Fitting a small beta-sheet binder to xanthine-guanine phosphoribosyltransferase

A surface that mixes hydrophobic and charged side chains poses a double problem. A binder must cover the nonpolar parts closely enough to exclude water, yet leave the neighboring polar groups either solvated or suitably paired. The site considered here, on xanthine-guanine phosphoribosyltransferase from Idiomarina loihiensis, is of this kind: a largely helical patch of aliphatic and aromatic residues, bordered by several arginines and a few acidic groups. All structures and binding outcomes described here come from computational prediction and have not been measured.

The target sequence is: MGWHSNREFFVSWEELHRATRELARRQLPAEQYKGIIAVSRGGLVPAAIVSRELNIRVVDCVAVSSYDHTEQRDDLQVMKDVTATEDGEGFLVVDDLVDTGNTMKFLRERLPKAKFVTVYAKPSGMEMVDDFVADLAQDTWIHFPWDMHLHYIEPLAGQES

The starting binder, a 63-residue miniprotein, is: QDYEYDGYYLYVEDKGNFLIVYLIDEDDIEVFVFNLKSDKVVFFEVPADDYEELLKRLEEALQ

In the starting model, the binder lays a five-stranded sheet across the site. Its Leu10, Val12, Leu19, Val21, Leu23, Phe32 and Phe34 cover a patch that includes target Trp13, Leu44, Val45, Ala48 and Ile49. Binder Tyr5 and Tyr8 lie near target His17, while binder Asp25, Glu30 and Glu45 face target Arg52 and Arg57. Each mutant is compared with the parent sequence, meaning the best design so far, and replaces it only if predicted binding improves.

The edit D6Y improves predicted binding. Binder Asp6, in the loop between the first two strands, only grazes target Arg21, whereas tyrosine packs against it. An aromatic ring offers a broad face to the aliphatic stem and flat guanidinium group of arginine, which probably serves better here than a short, poorly engaged carboxylate. Elsewhere, binder Asp39 gains contact with target Ala63, and binder Leu23 loses contact with target Arg52. This mutant becomes the parent sequence.

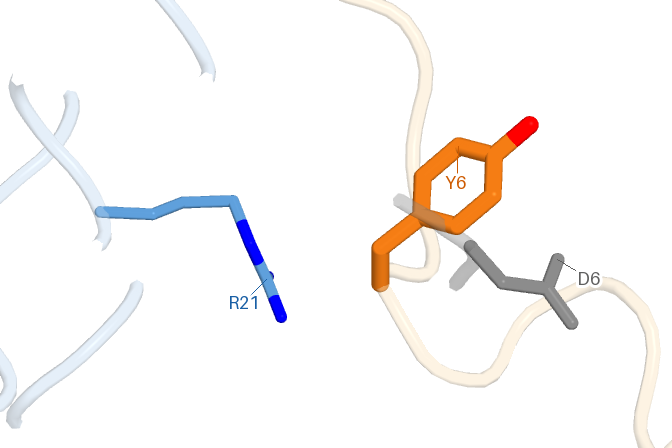
The D6Y edit beside target Arg21, with the old side chain in gray, the new one in orange and the target in blue. These views use one predicted model apiece and draw its polar contacts as dashes; the text follows the consensus of the predictions, so the two can differ.

E30S gives a poorer predicted binder. Glu30, on the binder's fourth strand, forms salt bridges with target Arg52 and Arg57. Serine is short and neutral, and makes no lasting contact with the target. Binder Leu23 regains its packing on Arg52, but this apparently cannot make up for the lost charge pairing. Glu30 is retained.

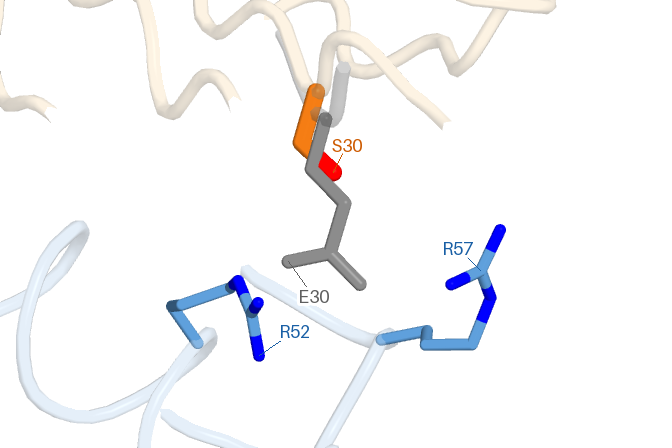
The E30S edit with target Arg52 and Arg57.

With E45W, predicted binding is greatly reduced. Glu45, on the binder's fifth strand, pairs with target Arg57, and the tryptophan finds no steady partner. Packing also shifts elsewhere: binder Leu23 moves from target Ala48 to Arg52, Phe34 picks up Ala48, and Asp39 leaves target Ala63. The lost salt bridge is a likely cause, although the bulk of the indole may contribute. Placing an aromatic residue near an arginine does not ensure that the two will stack. The edit is discarded.

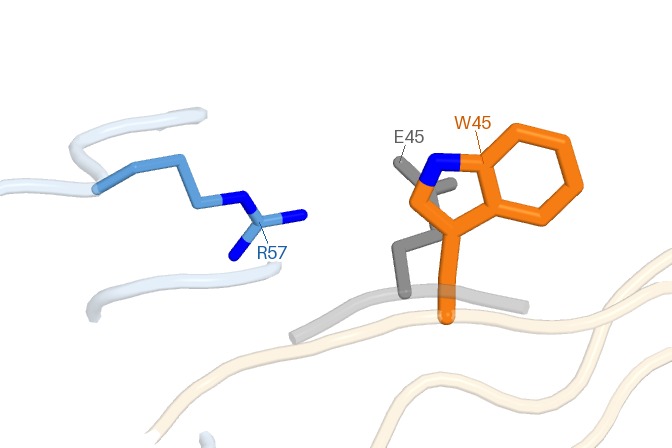
The E45W edit with target Arg57.

The mutant E30H is a much poorer predicted binder. Histidine packs against target Arg52, but the salt bridges that binder Glu30 makes to Arg52 and Arg57 are gone. Imidazole is mostly neutral at physiological pH and would repel arginine if protonated. Taken with the serine result, this suggests that position 30 needs a negative charge and that touching the arginine is not enough. The parent sequence stands.

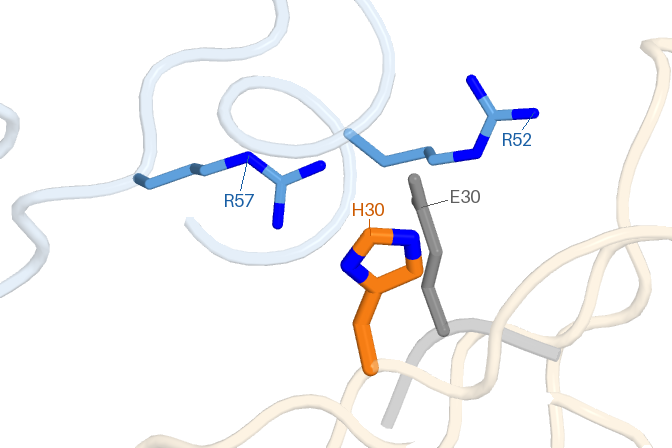
The E30H edit with target Arg52 and Arg57.

Y5G also brings a large reduction in predicted binding. Tyr5, on the binder's first strand, touches target His17 and Arg21 in the starting model, but it has no steady target contact in the present parent sequence, and neither does glycine. The only contact lost is between binder Phe34 and target Cys61, so the contacts do little to explain the result. Glycine is a poor strand former, and one possibility is that it loosens the hairpin carrying Tyr6 and Tyr8. Tyr5 stays.

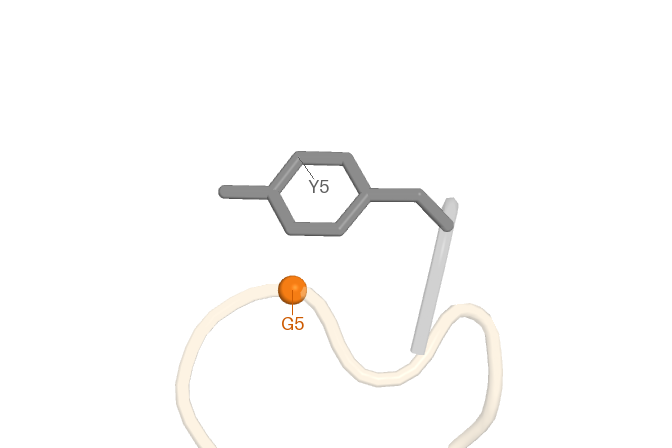
The Y5G edit, with the old binder laid onto the new pose and no target residue close enough to be drawn.

L10I yields a better predicted binder. On the binder's second strand, leucine and isoleucine both pack against target Trp13, His17 and Ile49. Isoleucine branches at the beta carbon, which favors strand geometry and may fit this hydrophobic spot more closely. The explanation is uncertain, because the contacts that change are elsewhere. Binder Leu23 trades target Ala48 for Arg52, and Asp39 gains a backbone hydrogen bond to target Lys80, while binder Val12 and Phe34 lose target Val45 and Cys61, respectively. The parent sequence now carries D6Y/L10I.

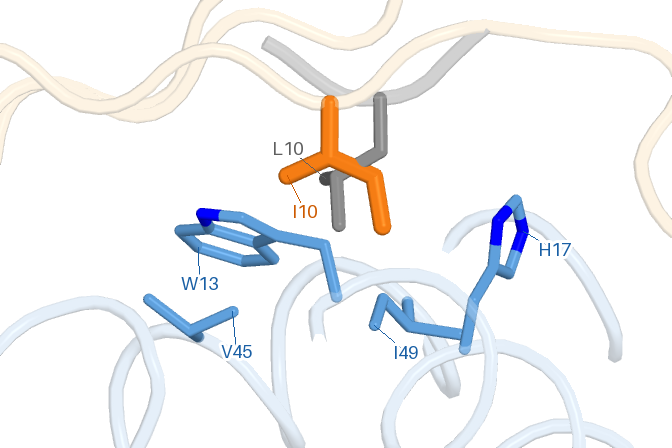
The L10I edit among target Trp13, His17, Val45 and Ile49.

Predicted binding is sharply reduced by Y8F. Tyr8, on the binder's second strand, packs against target His17, Arg52 and Glu53, and hydrogen bonds to His17 and Glu53. Phenylalanine keeps the ring and lacks only the hydroxyl, yet the mutant cannot be placed on the target with confidence, so its contacts cannot be read. The inference is that the hydroxyl anchors the binder by satisfying polar groups that a bare ring would merely cover. Tyr8 is kept.

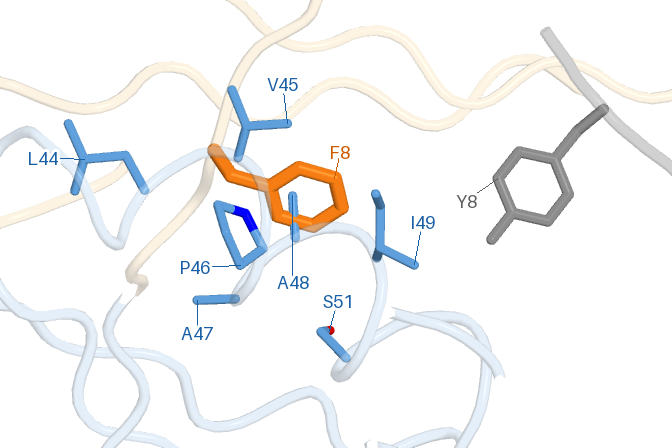
The Y8F mutant laid onto the earlier design's pose, with target Leu44, Val45, Pro46, Ala47, Ala48, Ile49 and Ser51.

Y8H likewise makes a far poorer predicted binder, again with no reliable bound arrangement. Histidine can donate and accept hydrogen bonds, but its nitrogens lie closer to the backbone than the tyrosine hydroxyl does, and its ring is smaller. It presumably cannot reproduce the bonds to target His17 and Glu53. The two edits together suggest that binder position 8 needs both a polar tip and the reach to deliver it. The parent sequence is unaltered.

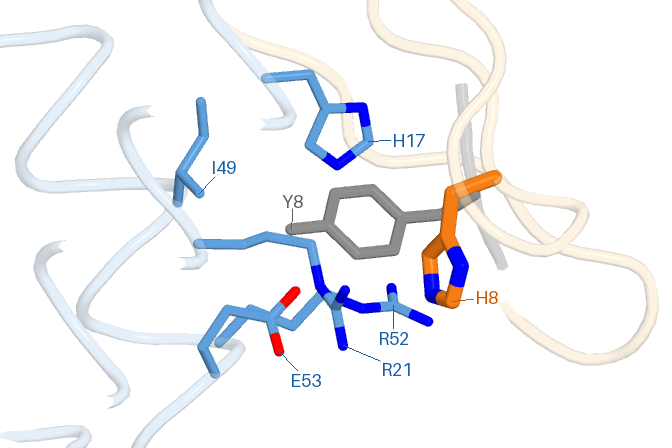
The Y8H mutant laid onto the earlier design's pose, with target His17, Arg21, Ile49, Arg52 and Glu53.

For Y6S, predicted binding is much reduced. In the current parent sequence, binder Tyr6 rests on target Glu14 and His17, a little displaced from its earlier contact with Arg21. Serine makes only glancing contact with His17 and Arg21. Since both aspartate and serine fare worse than tyrosine, this loop position seems to benefit from a large side chain that can lie along the target helix, even if its exact partners vary. Tyr6 remains.

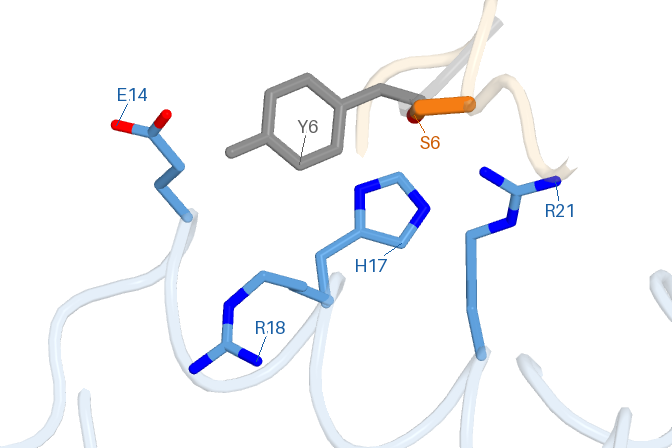
The Y6S edit with target Glu14, His17, Arg18 and Arg21.

The triple mutant E30D/D39H/F43L is a better predicted binder. Binder Asp30 preserves the salt bridges to target Arg52 and Arg57, although it lacks the glutamate's packing on Arg52. On the fifth strand, Asp39 had packed on target Cys61 and Lys80 and made a backbone hydrogen bond to Lys80; His39 instead packs on target Val78. Binder Leu43 lies against Arg57, as phenylalanine did, and Leu23 recovers its contact with target Ala48. Because the edits arrive together, none can be credited individually, though the result is consistent with a need for an acid at position 30. All three enter the parent sequence.

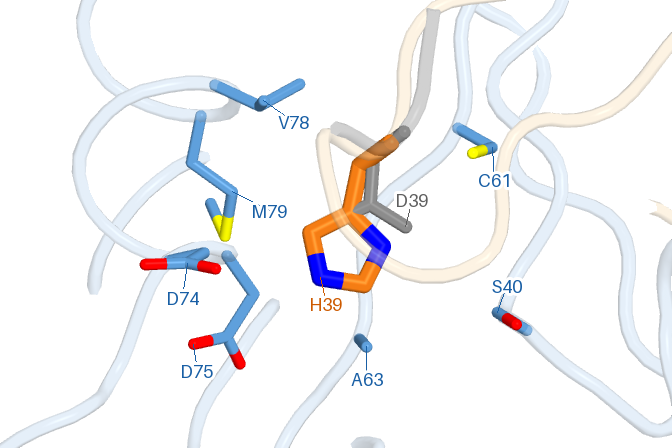
The D39H edit with target Ser40, Cys61, Ala63, Asp74, Asp75, Val78 and Met79.

K40T leaves predicted binding essentially unchanged. Lys40, on the binder's fifth strand, has no persistent target contact, and threonine only brushes target Cys61, while neighboring binder Val41 loses its packing on that cysteine. Side chains alternate between the faces of a strand, so position 40 probably points mostly away from the surface that residues 39 and 41 engage. The edit is not adopted.

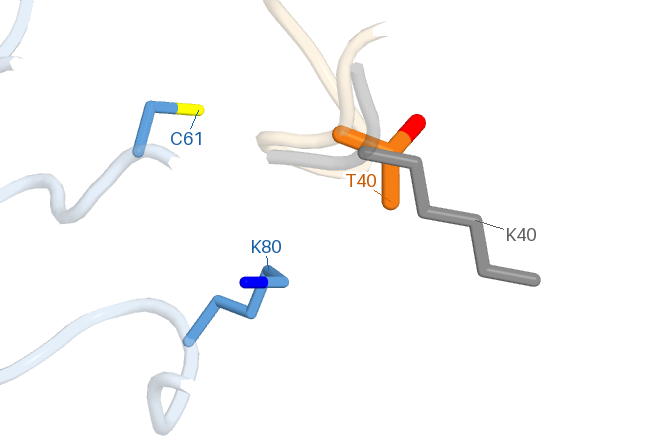
The K40T edit with target Cys61 and Lys80.

Y3L makes little difference to predicted binding. Neither tyrosine nor leucine at this position on the binder's first strand holds a contact with the target, and a new contact between binder His39 and target Cys61 brings no evident gain. Unlike glycine at position 5, leucine retains a substantial side chain and may support the strand adequately. Tyr3 stays in the parent sequence.

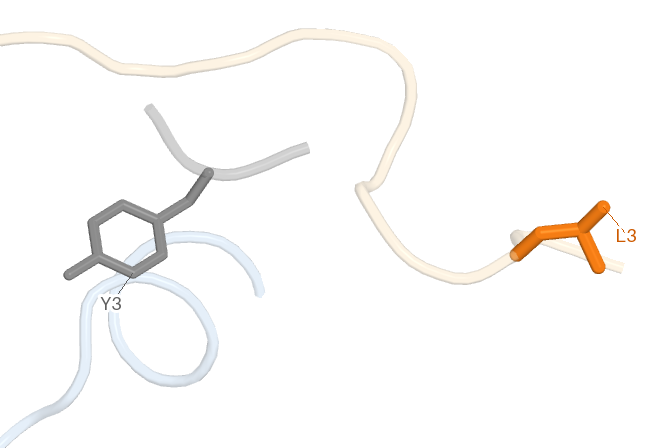
The Y3L edit, with the old binder laid onto the new pose and no target residue near enough to be drawn.

With D25S, predicted binding is about the same. Asp25, in a binder loop, forms a salt bridge with target Arg52, which serine hardly reaches. In the mutant, however, binder Asp28 takes up a salt bridge with that arginine, and Asp30 is still present. The acidic neighbors probably compensate, which shows why the cost of removing a charge depends on its surroundings. Asp25 is retained.

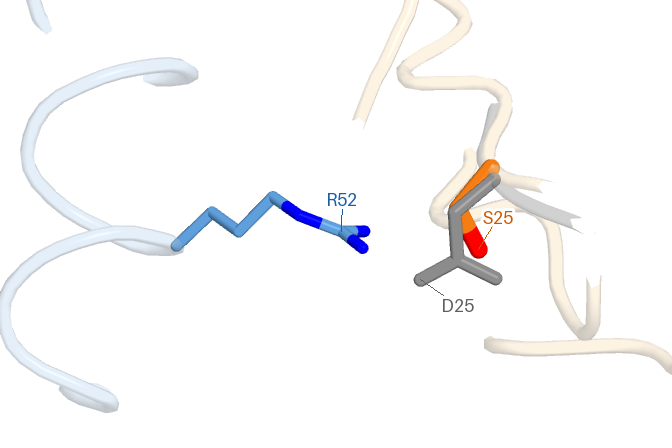
The D25S edit with target Arg52.

V21P gives a far poorer predicted binder, for which no dependable complex is modelled. Val21 sits on the binder's third strand and packs on target Ala48, near the middle of the hydrophobic patch. Proline has no backbone amide hydrogen and its ring restricts the chain, so it is likely to disrupt the sheet itself. The result probably says more about the fold than about the side chain that Ala48 prefers. The edit is dropped.

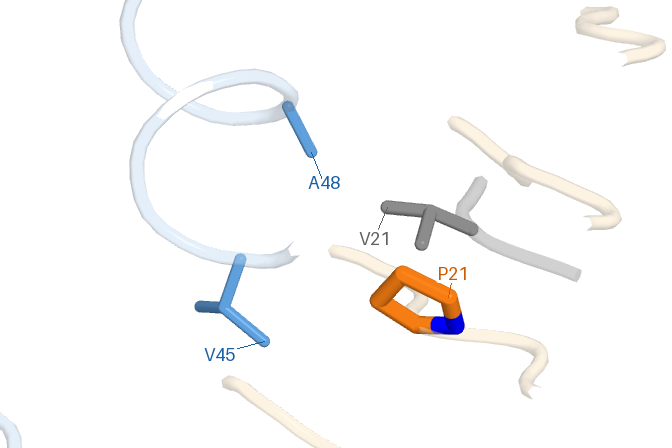
The V21P edit with target Val45 and Ala48.

Predicted binding holds roughly level with L19M. Leucine and methionine, on the binder's third strand, both pack against target Leu44. They are similar in size and hydrophobicity, and the more flexible methionine appears to offer no advantage. The parent sequence keeps Leu19.

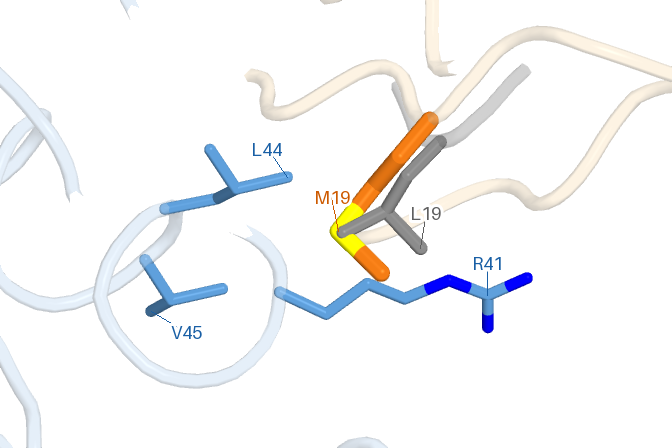
The L19M edit with target Arg41, Leu44 and Val45.

D14E also leaves predicted binding much as it was. Asp14, on the binder's second strand, forms a salt bridge with target Arg41 in the parent sequence, and glutamate does the same. The long, flexible arginine can presumably accommodate the extra methylene group. Asp14 is kept.

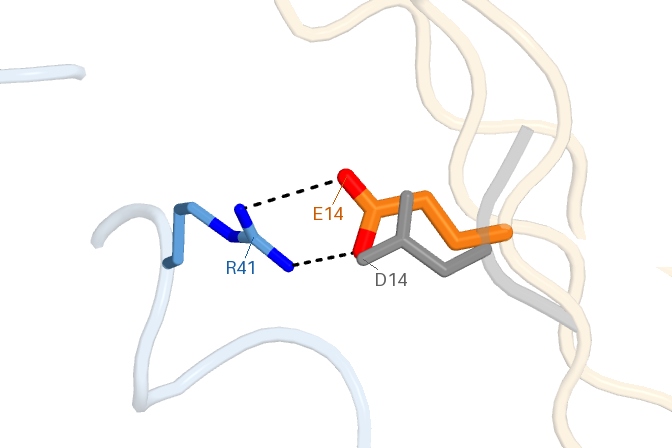
The D14E edit with target Arg41.

The best design overall carries D6Y/L10I/E30D/D39H/F43L. It is a much better predicted binder than the starting design, and its interface is modelled with confidence.

Its sequence is: QDYEYYGYYIYVEDKGNFLIVYLIDEDDIDVFVFNLKSHKVVLFEVPADDYEELLKRLEEALQ

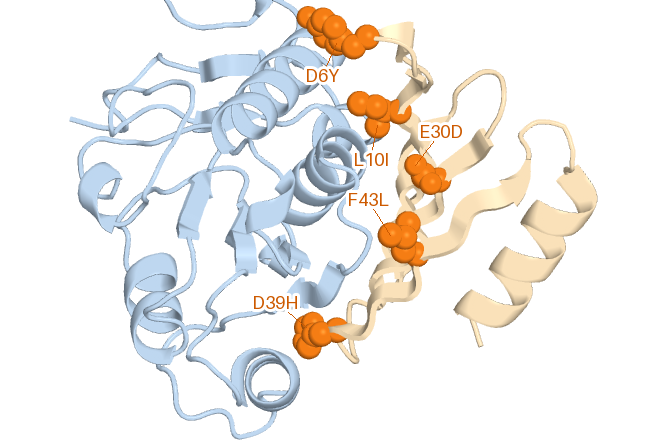
The final complex, with the target in pale blue, the binder in pale orange and the side chains that differ from the start as orange spheres.

For this target, the predictions favor an intact sheet with a hydrophobic center. Binder Ile10, preferred to leucine, meets target Trp13, His17 and Ile49, with Val12 also on Trp13. Binder Val21, Leu23 and Phe32 cover target Ala48, while Phe34 and either leucine or methionine at position 19 cover target Leu44. Along the fifth strand, binder His39, Val41 and Leu43 extend the packing to target Val78, the Val59 to Cys61 strand and Arg57, although their separate contributions are untested.

Around this center, the predictions favor tyrosine at binder position 8, hydrogen bonded to target His17 and Glu53, and a large ring such as tyrosine at position 6, lying along target His17, Arg18 and Arg21. They favor an acid at position 30, facing target Arg52 and Arg57, and glutamate over tryptophan at position 45, even though Glu45 is not among the final model's contacts. Either acid at position 14 pairs with target Arg41, and positions 3, 25 and 40 tolerate the edits tried. The changes to avoid are removing the hydroxyl or shortening the side chain at position 8, placing a small residue at position 6, neutralizing position 30, and putting glycine or proline into the strands at positions 5 and 21, respectively.